The target was a nuclear transport factor 2 family protein from Nocardioides, with this sequence: MGQQAEIERRVARLYAEYARAVDDGDLVALRAMVADDVVITRGGETFPGVEEFMAVYQGVVDAGVPCQHAVTGLLVDATPGGGLRVRAYFRALFFDATGTRLVVGRYDDDLVEVDGHLRFAHKRNLVERVVALPASSI

The starting binder was a nanobody, numbered here sequentially along its chain rather than by an antibody scheme: EVQLVESGGGLVQPGGSLRLSCVGSGRPSAGYIWGWYRQAPGQEPEFLARIFYTGYTNYADSVKGRFTISRDLAKSTVYLQMDYLKPEDTAVYYCNAYDFFTGDSAWGQGTQVTVSS

A model of the two together, with the target as the first chain:
Amino acid sequence: MGQQAEIERRVARLYAEYARAVDDGDLVALRAMVADDVVITRGGETFPGVEEFMAVYQGVVDAGVPCQHAVTGLLVDATPGGGLRVRAYFRALFFDATGTRLVVGRYDDDLVEVDGHLRFAHKRNLVERVVALPASSI
Amino acid sequence: EVQLVESGGGLVQPGGSLRLSCVGSGRPSAGYIWGWYRQAPGQEPEFLARIFYTGYTNYADSVKGRFTISRDLAKSTVYLQMDYLKPEDTAVYYCNAYDFFTGDSAWGQGTQVTVSS
């Protein structure tokens, strides 16, 4: 089994863990997934550093809106600097009491390895559509 | 949808102070990140300051120590206190509210600040 296949397996696991951490509000897990100098870019805004990264996701947790993220179509490429570039599709459902929103977009992320662990160095969340749906019931 | 209205701009002498206000309406409460930007003619917009839901603040190096962002949640208002103003602070100042869920930003109309003797 080639080194590329092992890298792709590790990346796929990271994205599964990321999606679950966001959905579960697991800020400890999210902090562990990022480099100390992480940057997040979303919707034209850039949030440099771990403190702004964590403040963004603390806001998500504090909103208390149940959600589920799906990540598909992972492509992993080596970068000239020795890191990884990962491109993927995402869909996120936000189940607000007054209505459900489906956010559709792409990730275009830079990963680095720190002490044997893959971490986000730059997370680029490219929102492409927000679709309003009726409120759901379970 | 959030709508933002800035106020408090004007003409001030070097070394002086101004306080900008940005009143928001129609906003959901918890998911917004508020910020201030400025743009001088012929230049790219410049980030100045932001305040997160948690109260965490961050500043551009160019204004750190001179500008202070604050908020009054009861009034849905964000402020930029600008002290020790310099001619290079002359610009149109914009407030911004970023919705993390949609990735959309709302912008005010801008307010002119002119620092001149």

The site on the target combined a helical stretch, from E51 to A63, with strands carrying R42, E45, F47, F94 and V130. The binder's CDR2 lay mostly along the helix, while CDR3 reached across the strands. All the structures and binding effects that follow were predicted by computer, and none was measured in a laboratory. Each mutant was built on the best design so far, the reference, and compared with it.

The first mutant changed F to H at position 52, in CDR2, and came out ahead in the prediction. Like phenylalanine, histidine rested against the target's F47, E52 and A55, but it also formed a hydrogen bond to E52. A polar ring probably suited this partly greasy, partly acidic spot. This mutant became the reference.

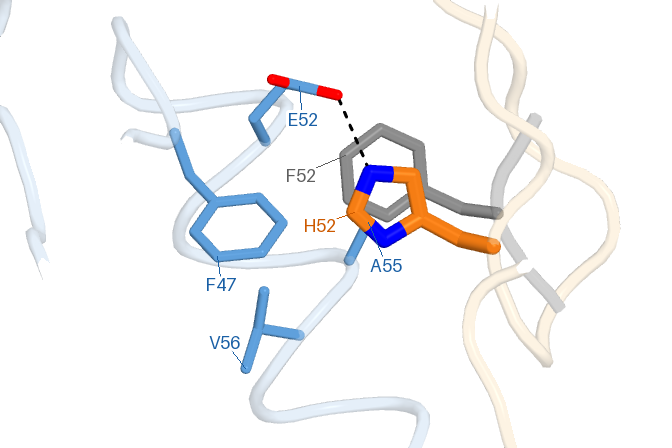
F to H at binder position 52, with the old side chain gray, the new one orange, and target F47, E52, A55 and V56 blue. In every panel, a dashed line is a polar contact in that particular model; the text counts only contacts that most of the models share.

Changing I to L at position 33, in CDR1, put the next mutant behind in the prediction. Both isomers touched the target's F47, and the small shifts elsewhere offered no clear explanation. Isoleucine stayed.

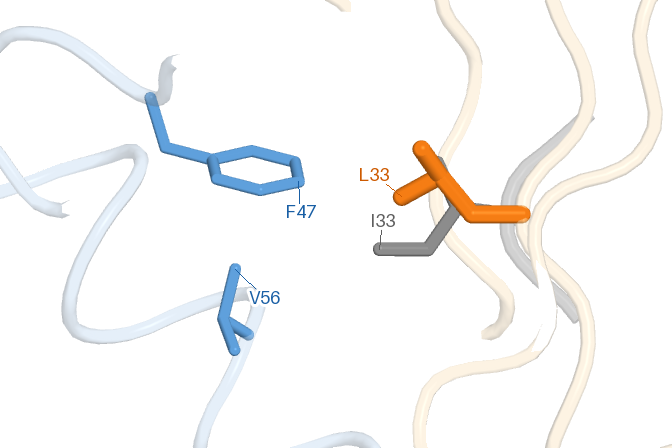
I to L at binder position 33, near target F47 and V56.

With N to A at position 58, in CDR2, the design came out ahead in the prediction. Asparagine had hydrogen-bonded to the target's E52, whereas alanine merely touched it. The contacts did not explain the gain, though with the binder's R50 and H52 already engaging that glutamate, another polar partner may have been unnecessary. The alanine joined the reference.

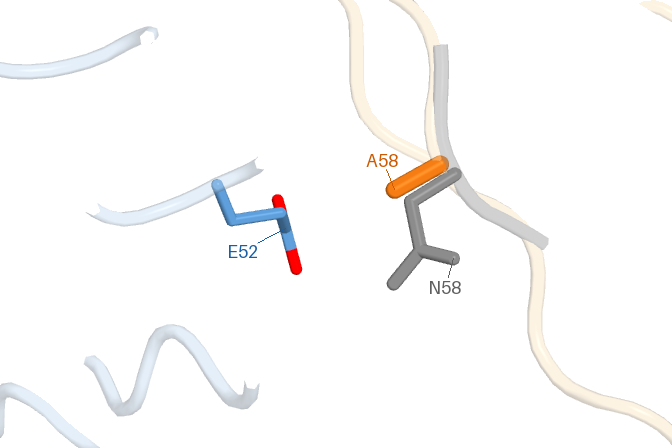
N to A at binder position 58, beside target E52.

In CDR3, F to I at position 101 left the prediction about level. Isoleucine gave up the target's A63 and V65 but kept the contact with F94 and the backbone hydrogen bond to R42, suggesting that the ring's longer reach added little. The reference was unchanged.

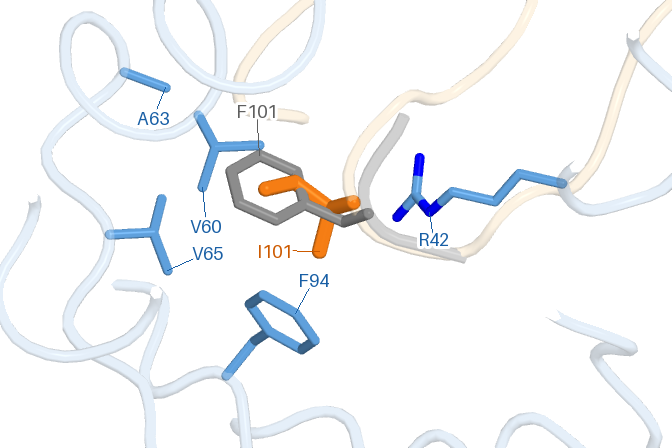
F to I at binder position 101, with target R42, A63, V65 and F94.

The next mutant combined R to K at position 50, H to Y at 52, F to I at 100 and T to L at 102, and it fell far behind in the prediction. Lysine kept arginine's salt bridge to the target's E52 but lost E45 and F47. Tyrosine preserved histidine's contacts and added the target's V56. In CDR3, isoleucine let go of the target's A63, and leucine traded V103 for R101. No single substitution could be blamed, and none was kept.

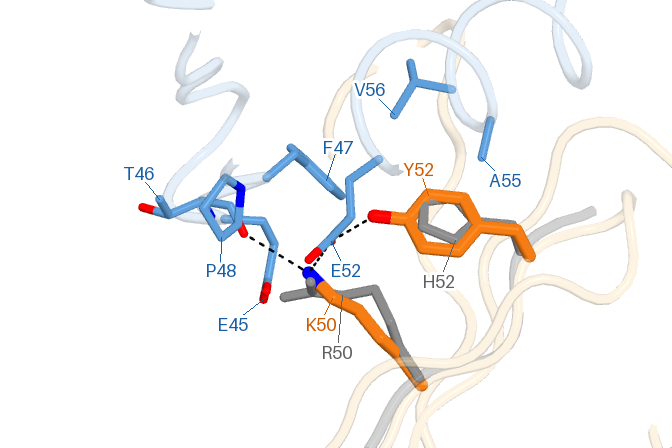
H to Y at binder position 52 and R to K at 50, with target E45, F47, E52 and A55.

On its own, H to N at position 52 also came out far behind in the prediction. The complex could not be modelled with confidence, so there were no new contacts to read. Asparagine can form hydrogen bonds but lacks the ring shared by histidine and phenylalanine, which suggested that a flat surface against the target's F47 and A55 mattered. Histidine remained.

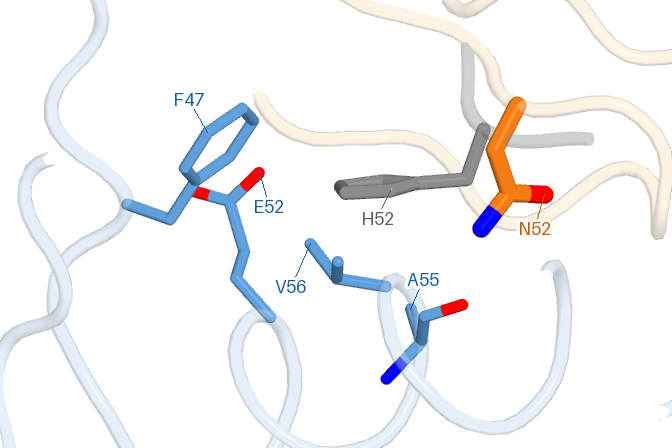
H to N at binder position 52, laid onto the earlier design's pose, with target F47, E52, A55 and V56.

Then came G to A at position 31, Y to V at 56, Y to F at 98 and F to I at 101, which together came out ahead in the prediction. Alanine grazed the target's helix, where glycine had made no lasting contact, and valine covered the target's E51 and A55 as tyrosine had. Phenylalanine at 98 gave up hydrogen bonds to the target's R42 but still lay against R42, E45 and F47, now with G43 as well. Isoleucine again kept its hold on R42 and F94.

Nearby, the binder's A30 met the target's G59 and D62, and its F100 reached I40, while its R50 lost the salt bridge to E45. Better nonpolar fit may have outweighed the lost polar bonds, but the credit belonged to the set, particularly as isoleucine alone had been neutral. All four substitutions entered the reference.

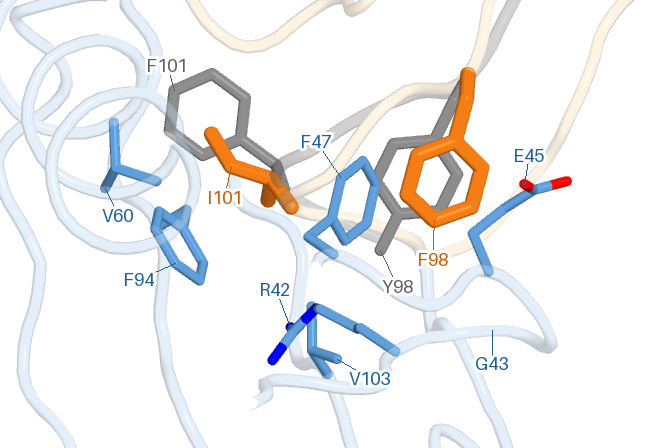
F to I at binder position 101 and Y to F at 98, with target R42, G43, E45, F47 and F94.

Replacing T with N at position 54, in CDR2, produced roughly a tie in the prediction. The side chain's contact moved from the target's Q58 to A55, apparently an even exchange along the helix. Threonine was retained.

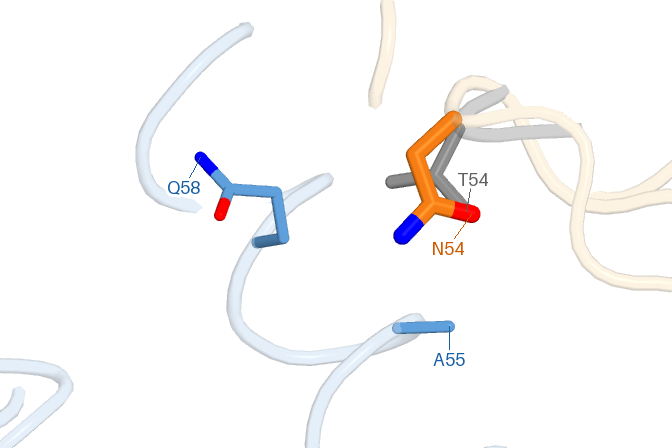
T to N at binder position 54, with target A55 and Q58.

A mutant carrying I to L at position 33, T to I at 54, V to L at 56 and A to G at 58 landed far behind in the prediction. Leucine at 33 still touched the target's F47, isoleucine at 54 added A55, leucine at 56 added E52, and glycine brushed E52 as alanine had. These contacts did not account for the drop. The substitution at 33 had been unfavorable alone and may have contributed, but the others were not separated. The reference stood.

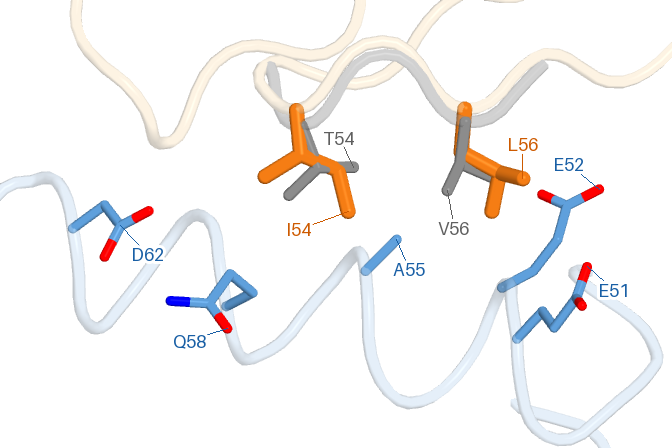
V to L at binder position 56 and T to I at 54, with target E51, E52, A55 and Q58.

S to T at position 29, in CDR1, came out about even in the prediction. Either residue only skimmed the target's A63, so the extra methyl group probably had little to press against. Serine stayed.

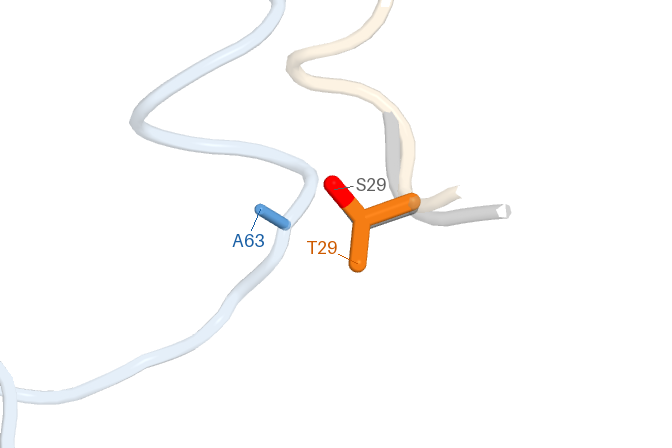
S to T at binder position 29, near target A63.

Going from R to G at position 50, in CDR2, sent the design far behind in the prediction. Arginine had formed a salt bridge with the target's E52, hydrogen-bonded to the backbone of T46 and leaned on F47. Glycine made no persistent contact, and the binder adopted a different pose. The long, charged side chain appeared to be an anchor, and it remained in the reference.

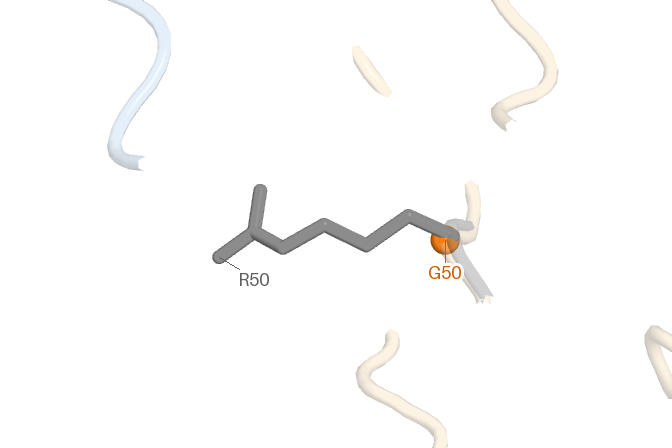
R to G at binder position 50, with the old binder laid onto the new pose and no target residue close enough to draw.

For A to N at position 31, the prediction was essentially unchanged. Alanine had lightly touched the target's G59, V60 and A63, while asparagine settled against A63 alone. This edge of the interface seemed tolerant, and alanine was kept.

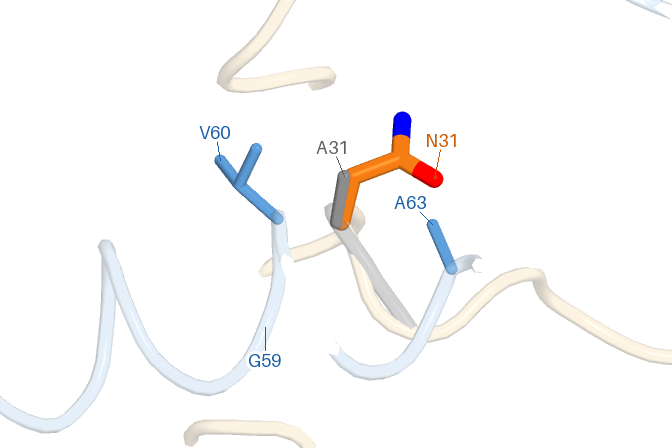
A to N at binder position 31, with target G59, V60 and A63.

The mutant with F to L at position 100 came out behind in the prediction. Phenylalanine had nestled between strands and helix, among the target's I40, R42, F47, V56, Y57 and V60. Leucine kept the backbone hydrogen bond to R42 but otherwise reached only V56 and G59. It was probably too small to fill this largely hydrophobic pocket, so the ring stayed.

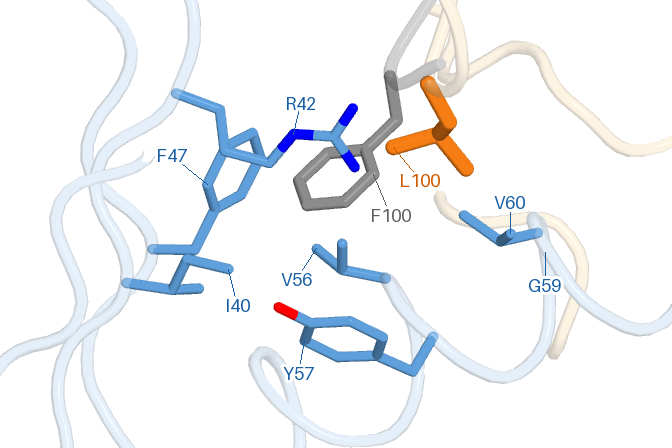
F to L at binder position 100, among target I40, R42, F47, V56, Y57 and V60.

V to I at position 56 finished neither ahead nor behind in the prediction. Isoleucine held the target's A55 and lost E51, with no evident benefit from its extra carbon. The reference kept valine.

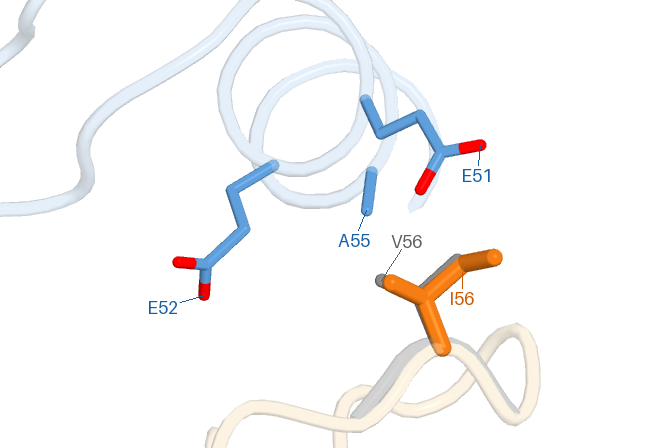
V to I at binder position 56, with target E51, E52 and A55.

Combining S to L at position 29, I to F at 33, F to R at 100 and T to L at 102 left the design far behind in the prediction. The pose shifted. Leucine at 29 lost touch with the target, phenylalanine at 33 added A55 to F47, and leucine at 102 traded V130 for R101. Arginine at 100 lay outside the pocket, by the target's G59 and A63, and the backbone bond to R42 was gone. The binder's R27 also approached the like-charged target R101. The vacated pocket was a plausible cause, though not an isolated one, and nothing was carried forward.

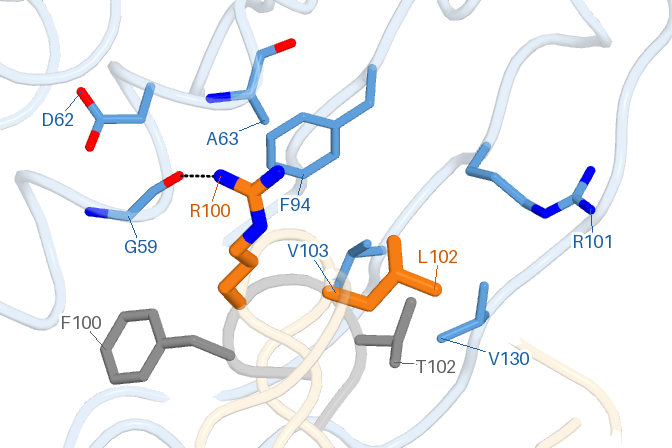
F to R at binder position 100 and T to L at 102, with target G59, A63, R101 and V130.

With F to R at position 98, in CDR3, the mutant came out behind in the prediction. Arginine gained a salt bridge to the target's E45 and a hydrogen bond to the backbone of G43, but lost the ring's contacts with R42 and F47. The binder's F100 also slipped away from the target's F47 and V60. The new polar bonds apparently did not repay the lost packing, and phenylalanine remained.

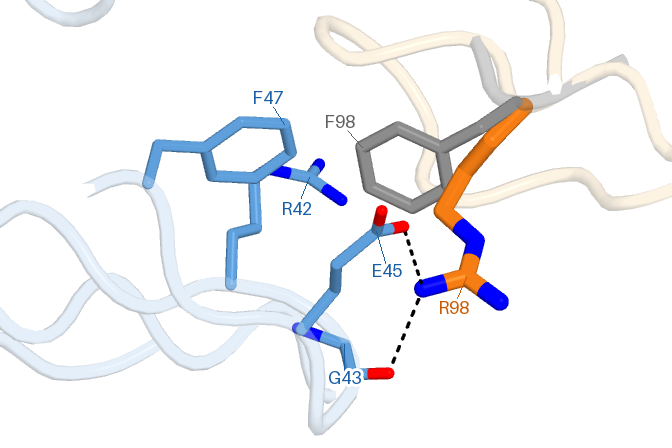
F to R at binder position 98, with target R42, G43, E45 and F47.

The best design overall therefore carried A31, H52, V56, A58, F98 and I101. It came out far ahead of the starting nanobody in the prediction, with a confidently modelled interface. Its sequence was: EVQLVESGGGLVQPGGSLRLSCVGSGRPSAAYIWGWYRQAPGQEPEFLARIHYTGVTAYADSVKGRFTISRDLAKSTVYLQMDYLKPEDTAVYYCNAFDFITGDSAWGQGTQVTVSS

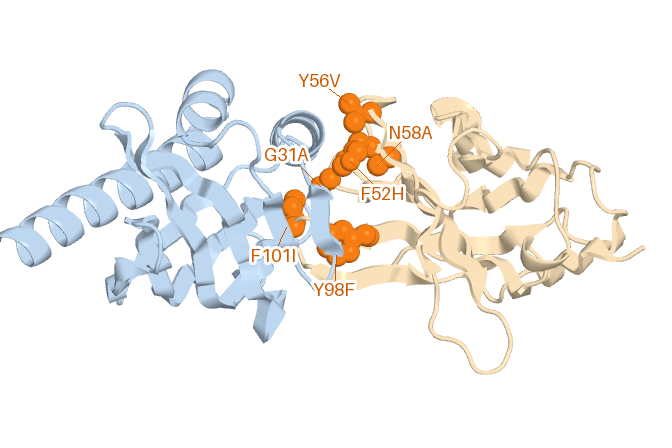
The final complex, with the target pale blue, the binder pale orange, and side chains that differ from the start as orange spheres.

What the predictions favored was a binder gathered around the target's F47. They preferred arginine at binder position 50 and the small polar ring of histidine at 52, both touching F47 and bonding to the target's E52. They favored aromatic rings in CDR3, with F98 across the target's R42 and F47, and F100 in the pocket between strands and helix. Position 33 did better with isoleucine than leucine, and 58 with alanine than asparagine. The backbone at 100 and 101 bonded to the target's R42, while positions 29, 31, 54, 56 and 101 each tolerated a modest substitution.

The changes to avoid, by these predictions, were stripping the side chain from 50, removing the ring at 52, shrinking 100, and trading the ring at 98 for a charge. Extra polar bonds did not reliably help, and the one added at 52 came with the existing packing intact.